The target is a DUF3240 domain-containing protein from Pseudomonadota, possibly one domain of it: MPDVLLTLIMPDDIAQHVEDLLLSRPDLVPGFTVSAAEGHGSVVPLVEDTELVAGHAPRTVIRTVGPETAKREVLALIKREMPNANVFYWLIPIIEAKHI

The starting binder is a nanobody (VHH): QVQLVESGGGLVQAGGSLRLSCAASGFTSAPDFYWWYRQAPGKEREWVAAINARDGRTWYADSVKGRFTISRDNAKNTVYLQMNSLKPEDTAVYYCNVVLRPSGGEIDQYWGQGTQVTVSA

Predicted complex (target, then binder):
Amino acid sequence: MPDVLLTLIMPDDIAQHVEDLLLSRPDLVPGFTVSAAEGHGSVVPLVEDTELVAGHAPRTVIRTVGPETAKREVLALIKREMPNANVFYWLIPIIEAKHI
Amino acid sequence: QVQLVESGGGLVQAGGSLRLSCAASGFTSAPDFYWWYRQAPGKEREWVAAINARDGRTWYADSVKGRFTISRDNAKNTVYLQMNSLKPEDTAVYYCNVVLRPSGGEIDQYWGQGTQVTVSA
Repeated sequence: MPDVLLTLIMPDDIAQHVEDLLLSRPDLVPGFTVSAAEGHGSVVPLVEDTELVAGHAPRTVIRTVGPETAKREVLALIKREMPNANVFYWLIPIIEAKHI
Repeated sequence: QVQLVESGGGLVQAGGSLRLSCAASGFTSAPDFYWWYRQAPGKEREWVAAINARDGRTWYADSVKGRFTISRDNAKNTVYLQMNSLKPEDTAVYYCNVVLRPSGGEIDQYWGQGTQVTVSA
């Protein structure tokens, strides 16, 4: 029951630092996936002049599945180490995640 | 072909020290992180320590903080685990793990065969 999907969305220029934090705690995050995305909204605010003109920006999306307590500890780690980072997240309950 | 070879394990009395080594080879790009894990009989594999290969920052599980030190030699693609003040509960097979940063997808992990550490009372 307590497994969740943690999704993180951030500007590309901070993605490596966030990834390094995840890699520092493989007990909390045994795996994650990274994908590219195009942001069209206010959840990760547009800040560069070229972004404000275009109305969208490149974004990095990171997804990881596991216990809610571990994912909340990861969020606390990110907030502590990067307190002003432009990172948006959400948690979704997982019915089941297993290897076939 | 990626290969990881752990060494330095053995039998030691409680309070003693051991230094483990893990030589890594066969990579097409430099590793991003090294990890040490351990597995005691009848237990799940447990993370022990991590080092960022680029900047040398280190992280430790609470159970080993202050007693174990992870380090690396990037020229040799080798990671070390200095284990001091060893306790019987540190008895386990110790595994190194090399991590390459994902370029879209899951992180790439490579494991060695492990080296046995036995700490007698």

The target's site spans helix residues Gln16, Glu19, Asp20, Leu23 and Ser24, loop residues Arg25, Pro26, Asp27, Pro30 and Gly31, and strand residues Phe32, Thr33, Val34 and Ala36. The nanobody meets the helix mainly with its CDRs, the loop mainly with Trp35, Tyr37 and Trp47, and the strand with CDR3. Numbering is sequential along each chain, with no antibody scheme applied.

All structures and outcomes here come from computational prediction, not from an assay. Each trial mutates the baseline, the best design so far, which is replaced only when a variant ranks above it.

Trial 1 is R57F/I107N. The binder's Arg57, in CDR2, makes no lasting contact, while Ile107, in CDR3, rests against the target's Leu23 and Phe32. The variant is predicted to lose affinity. Neither new residue engages the target, and the binder's Gly105 and Glu106 let go of the strand. A polar amide probably suits this hydrophobic patch poorly, although R57F may contribute.

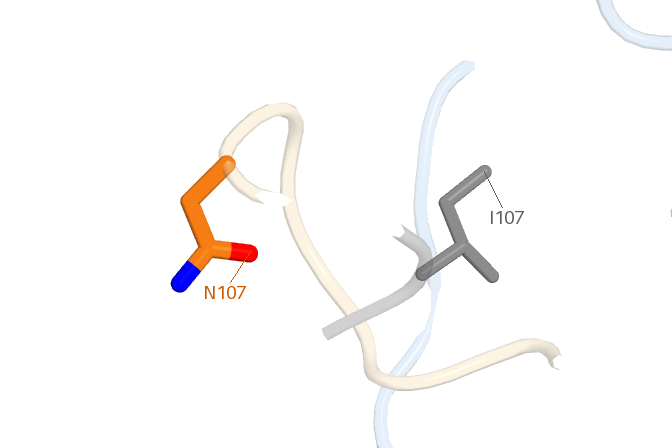
I107N, with the old binder laid onto the new pose and no target residue close enough to draw; close-ups show old side chains in gray, new ones in orange and target residues in blue. Throughout, dashed lines are the polar contacts of just the one model drawn; the text follows the consensus of the predictions, so the two can differ.

Trial 2 is F33W/R101L. Phe33, in CDR1, lies against the target's Asp20, Leu23 and Ser24. Arg101, in CDR3, touches Gln16 and forms salt bridges with Glu19 and Asp20. Once both mutations are made, the modelled interaction is undermined. Trp33 keeps the same partners, Leu101 reaches Leu23, and the binder's Pro102 gains contact with Val34. The cost could come from the lost salt bridges or the bulkier ring, and this pair cannot separate them.

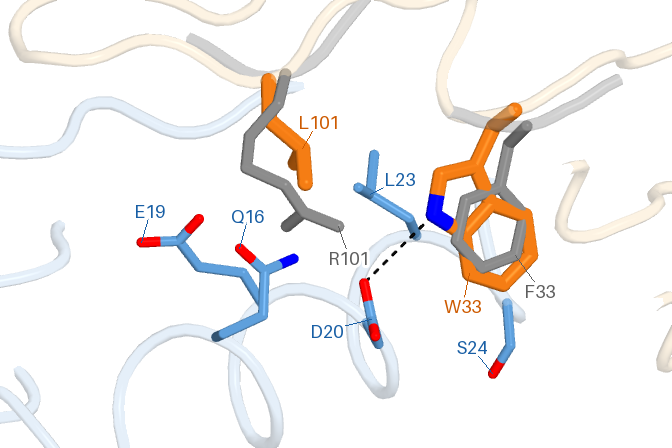
F33W/R101L with target residues Gln16, Glu19, Asp20, Leu23 and Ser24.

Trial 3 is G104R, at a CDR3 glycine that only grazes the target's Val34. The mutation is predicted to help binding, and it enters the baseline. Arg104 merely brushes Val34 and Ala36, so direct contacts do not explain the gain. A positive charge may suit this acidic target, or replacing glycine may steady the loop.

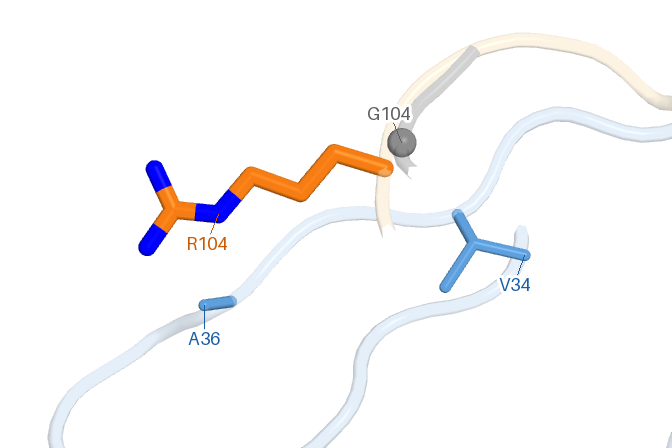
G104R with target residues Val34 and Ala36.

Trial 4 is P102I. In the baseline, this CDR3 proline sits against the target's Val34. Computed scoring places the variant below the baseline. Ile102 finds no stable partner, and hydrogen bonds from the binder's Gly105 to Val34 and from Gln109 to the Pro30 backbone disappear. The proline ring probably holds CDR3 in a shape that fits along the strand.

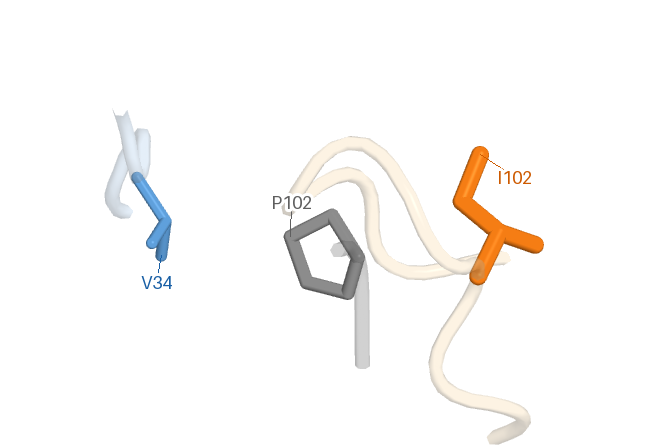
P102I with target residue Val34.

Trial 5 is E106S, at a CDR3 glutamate in slight contact with the target's Phe32 and Thr33. The variant is expected to keep roughly the baseline's affinity and is not carried forward. Ser106 forms a hydrogen bond with Thr33, which may do little more than replace a bond to water.

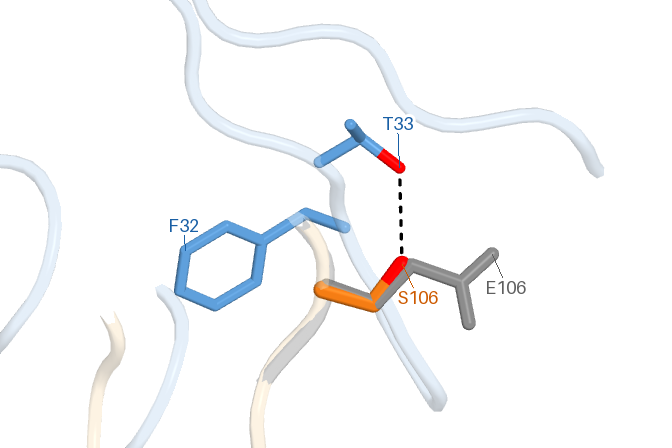
E106S with target residues Phe32 and Thr33.

Trial 6 is W59L/G105S. Trp59, in CDR2, covers the target's Ser24, and Gly105, in CDR3, bonds backbone to backbone with Val34. With these mutations, the predicted interaction is severely weakened. The variant cannot be placed reliably on the target, so its contacts are unknown. Leucine offers less surface than tryptophan, and serine may disallow a backbone shape open to glycine; either could be responsible.

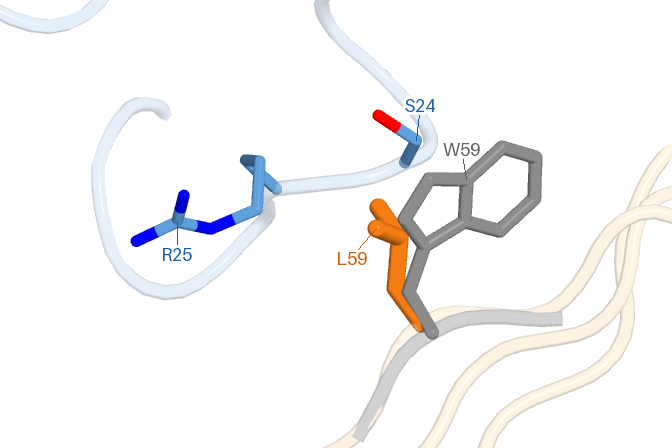
W59L, with the variant laid onto the earlier design's pose, beside target residues Ser24 and Arg25.

Trial 7 is R104D, reversing the charge of the CDR3 residue that skims the target's Val34 and Ala36. This is predicted to hurt binding. Asp104 makes no persistent contact, although the binder's Val99 picks up Leu23. Since arginine outranks both glycine and aspartate here, a longer-range attraction to the acidic target is a plausible explanation.

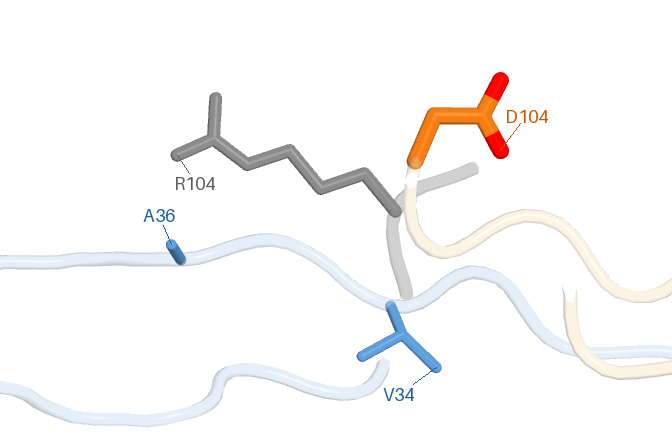
R104D with target residues Val34 and Ala36.

Trial 8 is L100F/R101L, both in CDR3. Leu100 has no regular target partner, while Arg101 pairs with the target's Glu19 and Asp20 and touches Leu23. The prediction places this variant above the baseline, and both mutations are carried forward. Phe100 also stays off the target, but Leu101 settles against Glu19, Leu23 and Phe32, and framework Trp47 gains contact with Arg25. Hydrophobic burial between helix and strand may outweigh the exposed salt bridges. However, R101L also appears in the unfavorable trial 2 and is never tested alone, so credit belongs to the pair.

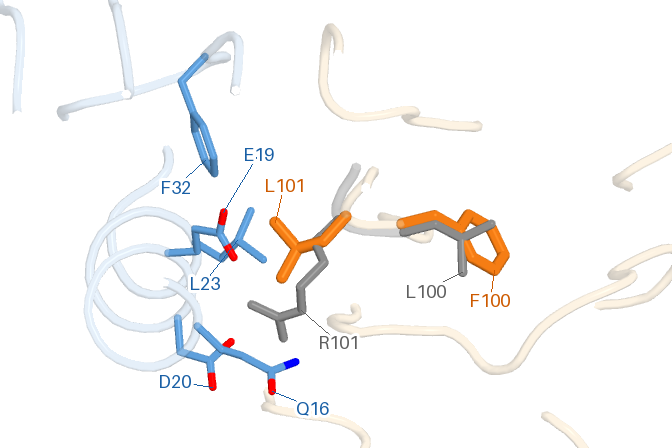
L100F/R101L with target residues Gln16, Glu19, Asp20, Leu23 and Phe32.

Trial 9 is N52R/D55T, both in CDR2. Asn52 forms a hydrogen bond with the target's Asp20, and Asp55 has no steady partner. The variant is predicted to lose much of its affinity. Arg52 lies against Asp20 and forms a salt bridge with it, but the binder's Arg54 loses its own bridge to that residue. Thr55 stays clear of the target. The long arginine may crowd a spot that asparagine fits neatly.

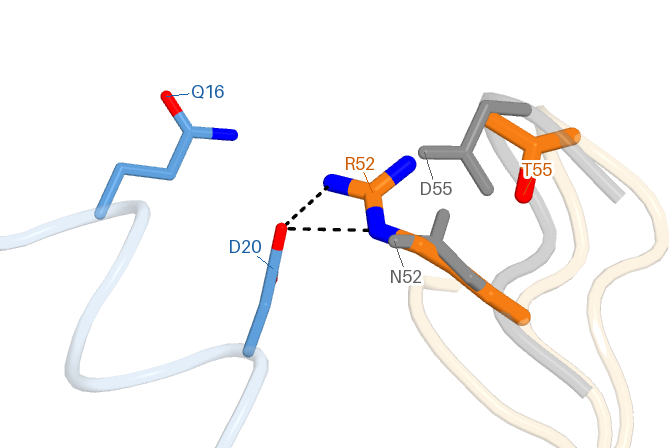
N52R/D55T with target residues Gln16 and Asp20.

Trial 10 is N52R/I107L. Asn52 bonds to the target's Asp20, while Ile107 now lies against Gly31 and Phe32 and shares a backbone hydrogen bond with Phe32. Once these changes are made, the computed interaction is greatly weakened. Arg52 again pairs with Asp20, and Leu107 keeps the backbone bond while touching Leu23 and Phe32. Elsewhere, Leu101 trades Phe32 for Gln16, Pro102 meets Phe32 and Val34, Trp47 leaves Arg25, and Gln109 releases Pro30. Suspicion falls on N52R, which this trial shares with the previous one.

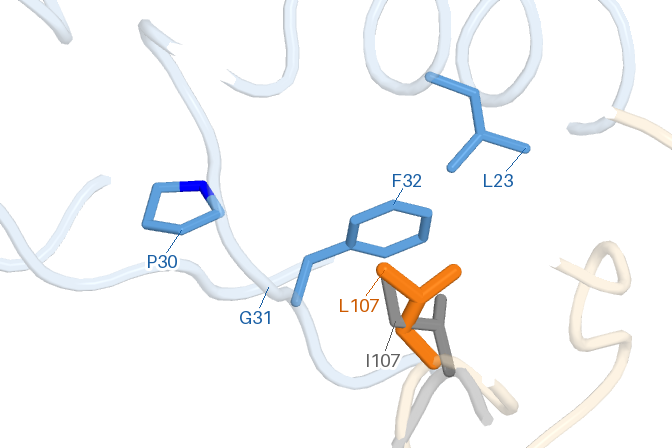
I107L with target residues Leu23, Pro30, Gly31 and Phe32.

Trial 11 is N52R alone, replacing the asparagine that bonds to the target's Asp20. It is predicted to hurt binding badly. The salt bridge to Asp20 forms again, and the binder's Trp47 loses Arg25. This mutation is therefore enough to produce a drop like those in trials 9 and 10. Complementary charge apparently cannot make up for a side chain that is too large for the position.

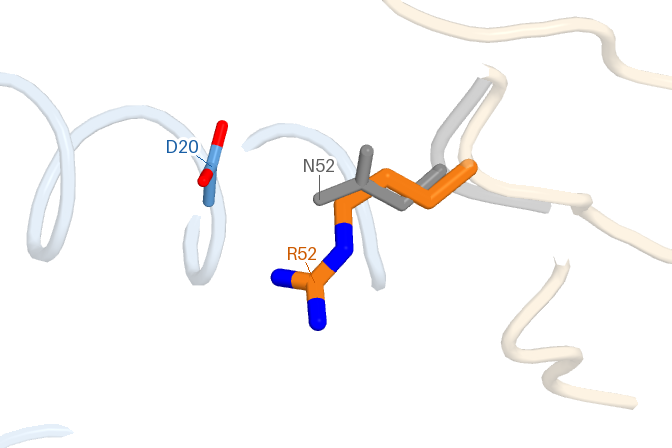
N52R with target residue Asp20.

Trial 12 is A30G/I107L. Ala30, in CDR1, does not engage the target, and Ile107 lies along the target's Gly31 and Phe32. Computed scoring puts the variant about level with the baseline, which stays unchanged. Gly30 makes no contact either. Leu107 touches Leu23 and Phe32 and retains the backbone bond, while Pro102 rests on Val34. Leucine seems able to fill the hydrophobic role of isoleucine, as asparagine in trial 1 does not.

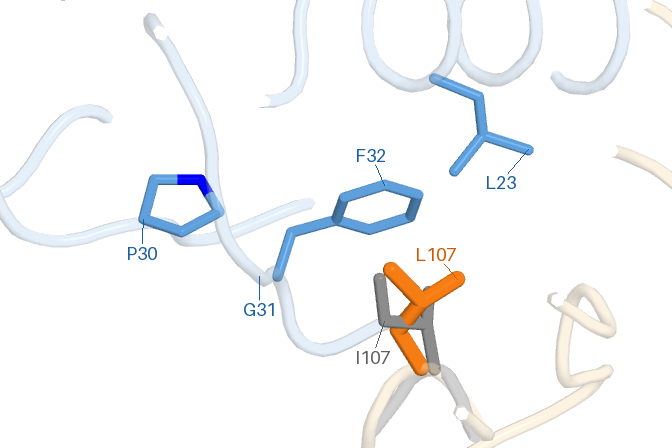
I107L with target residues Leu23, Pro30, Gly31 and Phe32.

Trial 13 is R54G/I107L. Arg54, in CDR2, forms a salt bridge with the target's Asp20, and Ile107 contacts Gly31 and Phe32. The variant is expected to suffer a large loss of affinity. Gly54 no longer reaches the target, and Leu107 touches Leu23 and Phe32 but lacks the backbone bond. Because I107L is tolerated in trial 12, the missing salt bridge is the likelier cause.

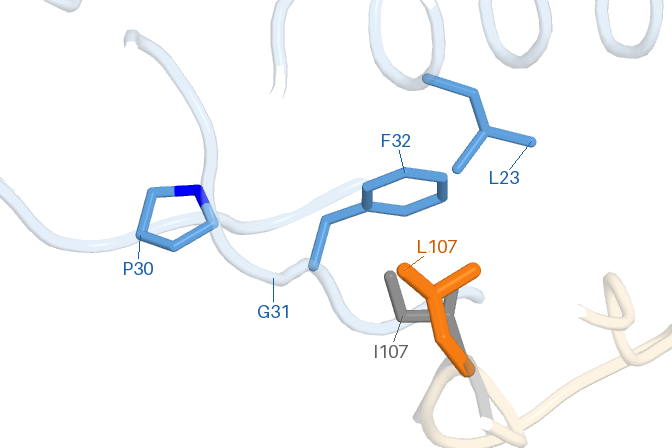
I107L with target residues Leu23, Pro30, Gly31 and Phe32.

Trial 14 is R54G/P102I, replacing the arginine paired with the target's Asp20 and a proline that now only brushes Val34. With both gone, the modelled interaction is badly undermined. No dependable binding pose emerges. P102I is unfavorable alone in trial 4, and R54G is implicated in trial 13, so the helix and strand contacts may be weakened together.

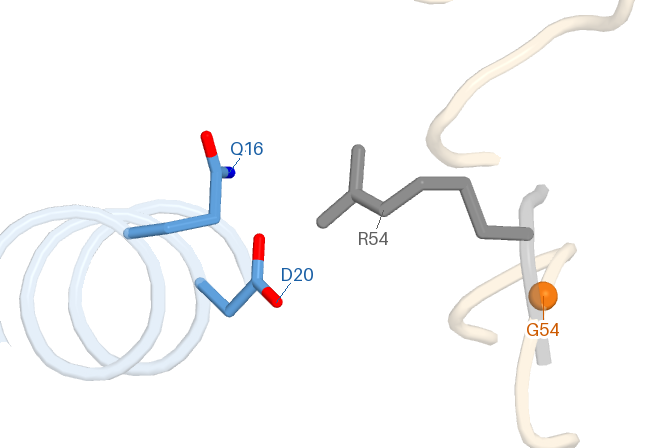
R54G with target residues Gln16 and Asp20.

Trial 15 is E106Q, at the CDR3 glutamate that lightly touches the target's Phe32 and Thr33. It is predicted to leave binding about the same and is not adopted. Gln106 forms hydrogen bonds with Thr33 and the Phe32 backbone. As with serine, the new bonds bring no clear advantage, perhaps because water satisfies these groups just as well.

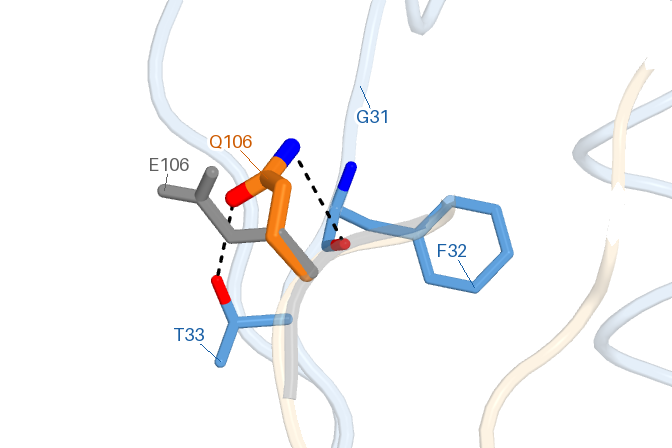
E106Q with target residues Gly31, Phe32 and Thr33.

Trial 16 is F33L/R104W. Phe33 covers the target's Asp20, Leu23 and Ser24, while Arg104 sits at the fringe of Val34 and Ala36. The prediction ranks the variant far below the baseline. Its position on the target is too uncertain to assign contacts. Losing the aromatic face over the helix, the positive charge at 104, or both could explain the drop.

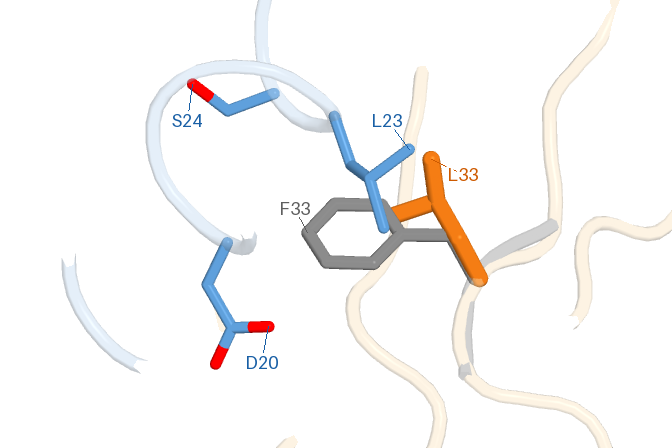
F33L, with the variant laid onto the earlier design's pose, beside target residues Asp20, Leu23 and Ser24.

Trial 17 is V99G, removing a CDR3 side chain that rests on the target's Leu23. The variant is predicted to lose affinity. Gly99 makes no contact. The binder's Ile107 picks up Leu23 but gives up Gly31 and its backbone bond to Phe32, and Leu101 also leaves Phe32. Valine probably both covers Leu23 and props its CDR3 neighbors in place.

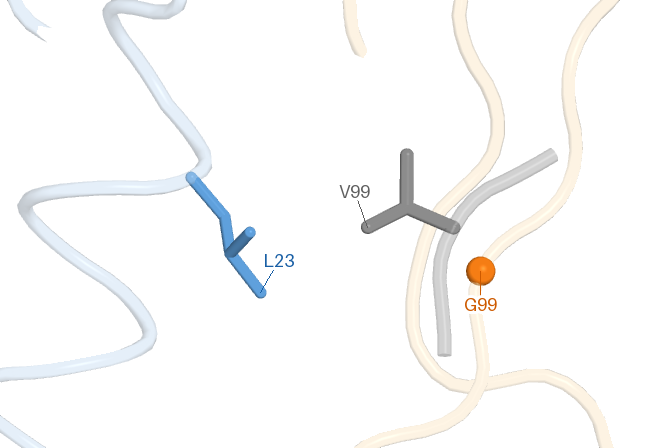
V99G with target residue Leu23.

Trial 18 is F33I/W59D. Both original aromatics lie on the target's helix, Phe33 across Asp20, Leu23 and Ser24, and Trp59 on Ser24. Once they are replaced, the predicted interaction is sharply weakened. The variant has no trustworthy pose. Smaller side chains probably leave the helix poorly covered, and Asp59 adds negative charge against an acidic target, but the individual effects are unresolved.

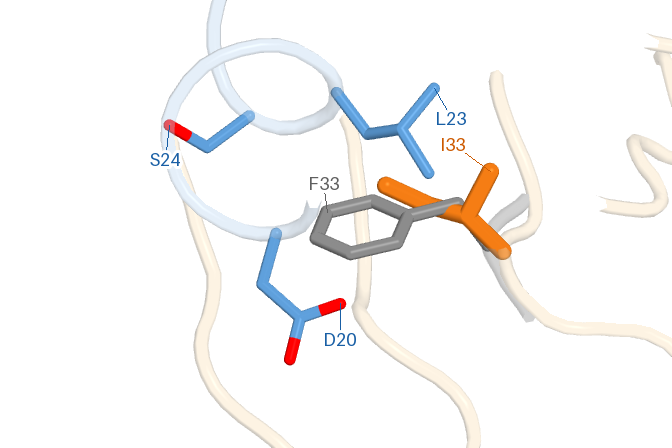
F33I with target residues Asp20, Leu23 and Ser24.

The best design overall comes from trial 8 and carries L100F/R101L/G104R. It ranks far above the start in prediction, with moderate confidence in its modelled interface.

Its sequence is: QVQLVESGGGLVQAGGSLRLSCAASGFTSAPDFYWWYRQAPGKEREWVAAINARDGRTWYADSVKGRFTISRDNAKNTVYLQMNSLKPEDTAVYYCNVVFLPSRGEIDQYWGQGTQVTVSA

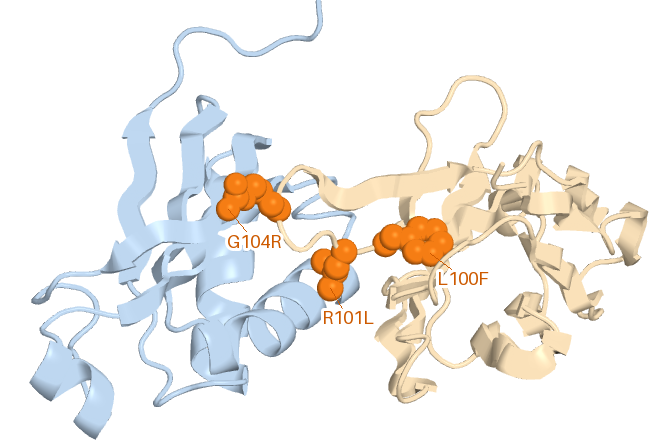
The final complex, with the target in pale blue, the binder in pale orange and side chains that differ from the start as orange spheres.

The predictions favor a binder that surrounds the target's Leu23 and Phe32 with hydrophobic side chains: valine at 99, leucine at 101 together with Phe100, and isoleucine or leucine at 107. They also favor keeping Phe33 and Trp59 over the helix, although those positions are changed only in pairs. Trp35, Tyr37 and Trp47 cover the target's Pro26 loop, with Trp35 also bonding to the Leu23 backbone, but none of them is tested.

At the target's Asp20, the preferred arrangement is a compact hydrogen-bonding asparagine at 52 and a salt-bridging arginine at 54. Along the strand, the models favor a CDR3 that keeps Pro102 and the backbone bonds from Gly105 to Val34 and Ile107 to Phe32. Arginine is preferred at 104, while 106 accepts glutamate, serine or glutamine about equally.

The predictions argue against arginine at 52, aspartate at 104, glycine at 99 and isoleucine at 102. On evidence from paired mutations, they also discourage removing Arg54, shrinking the aromatics over the helix, or making 107 polar. An added hydrogen bond or salt bridge does not by itself improve the predicted binding at this site.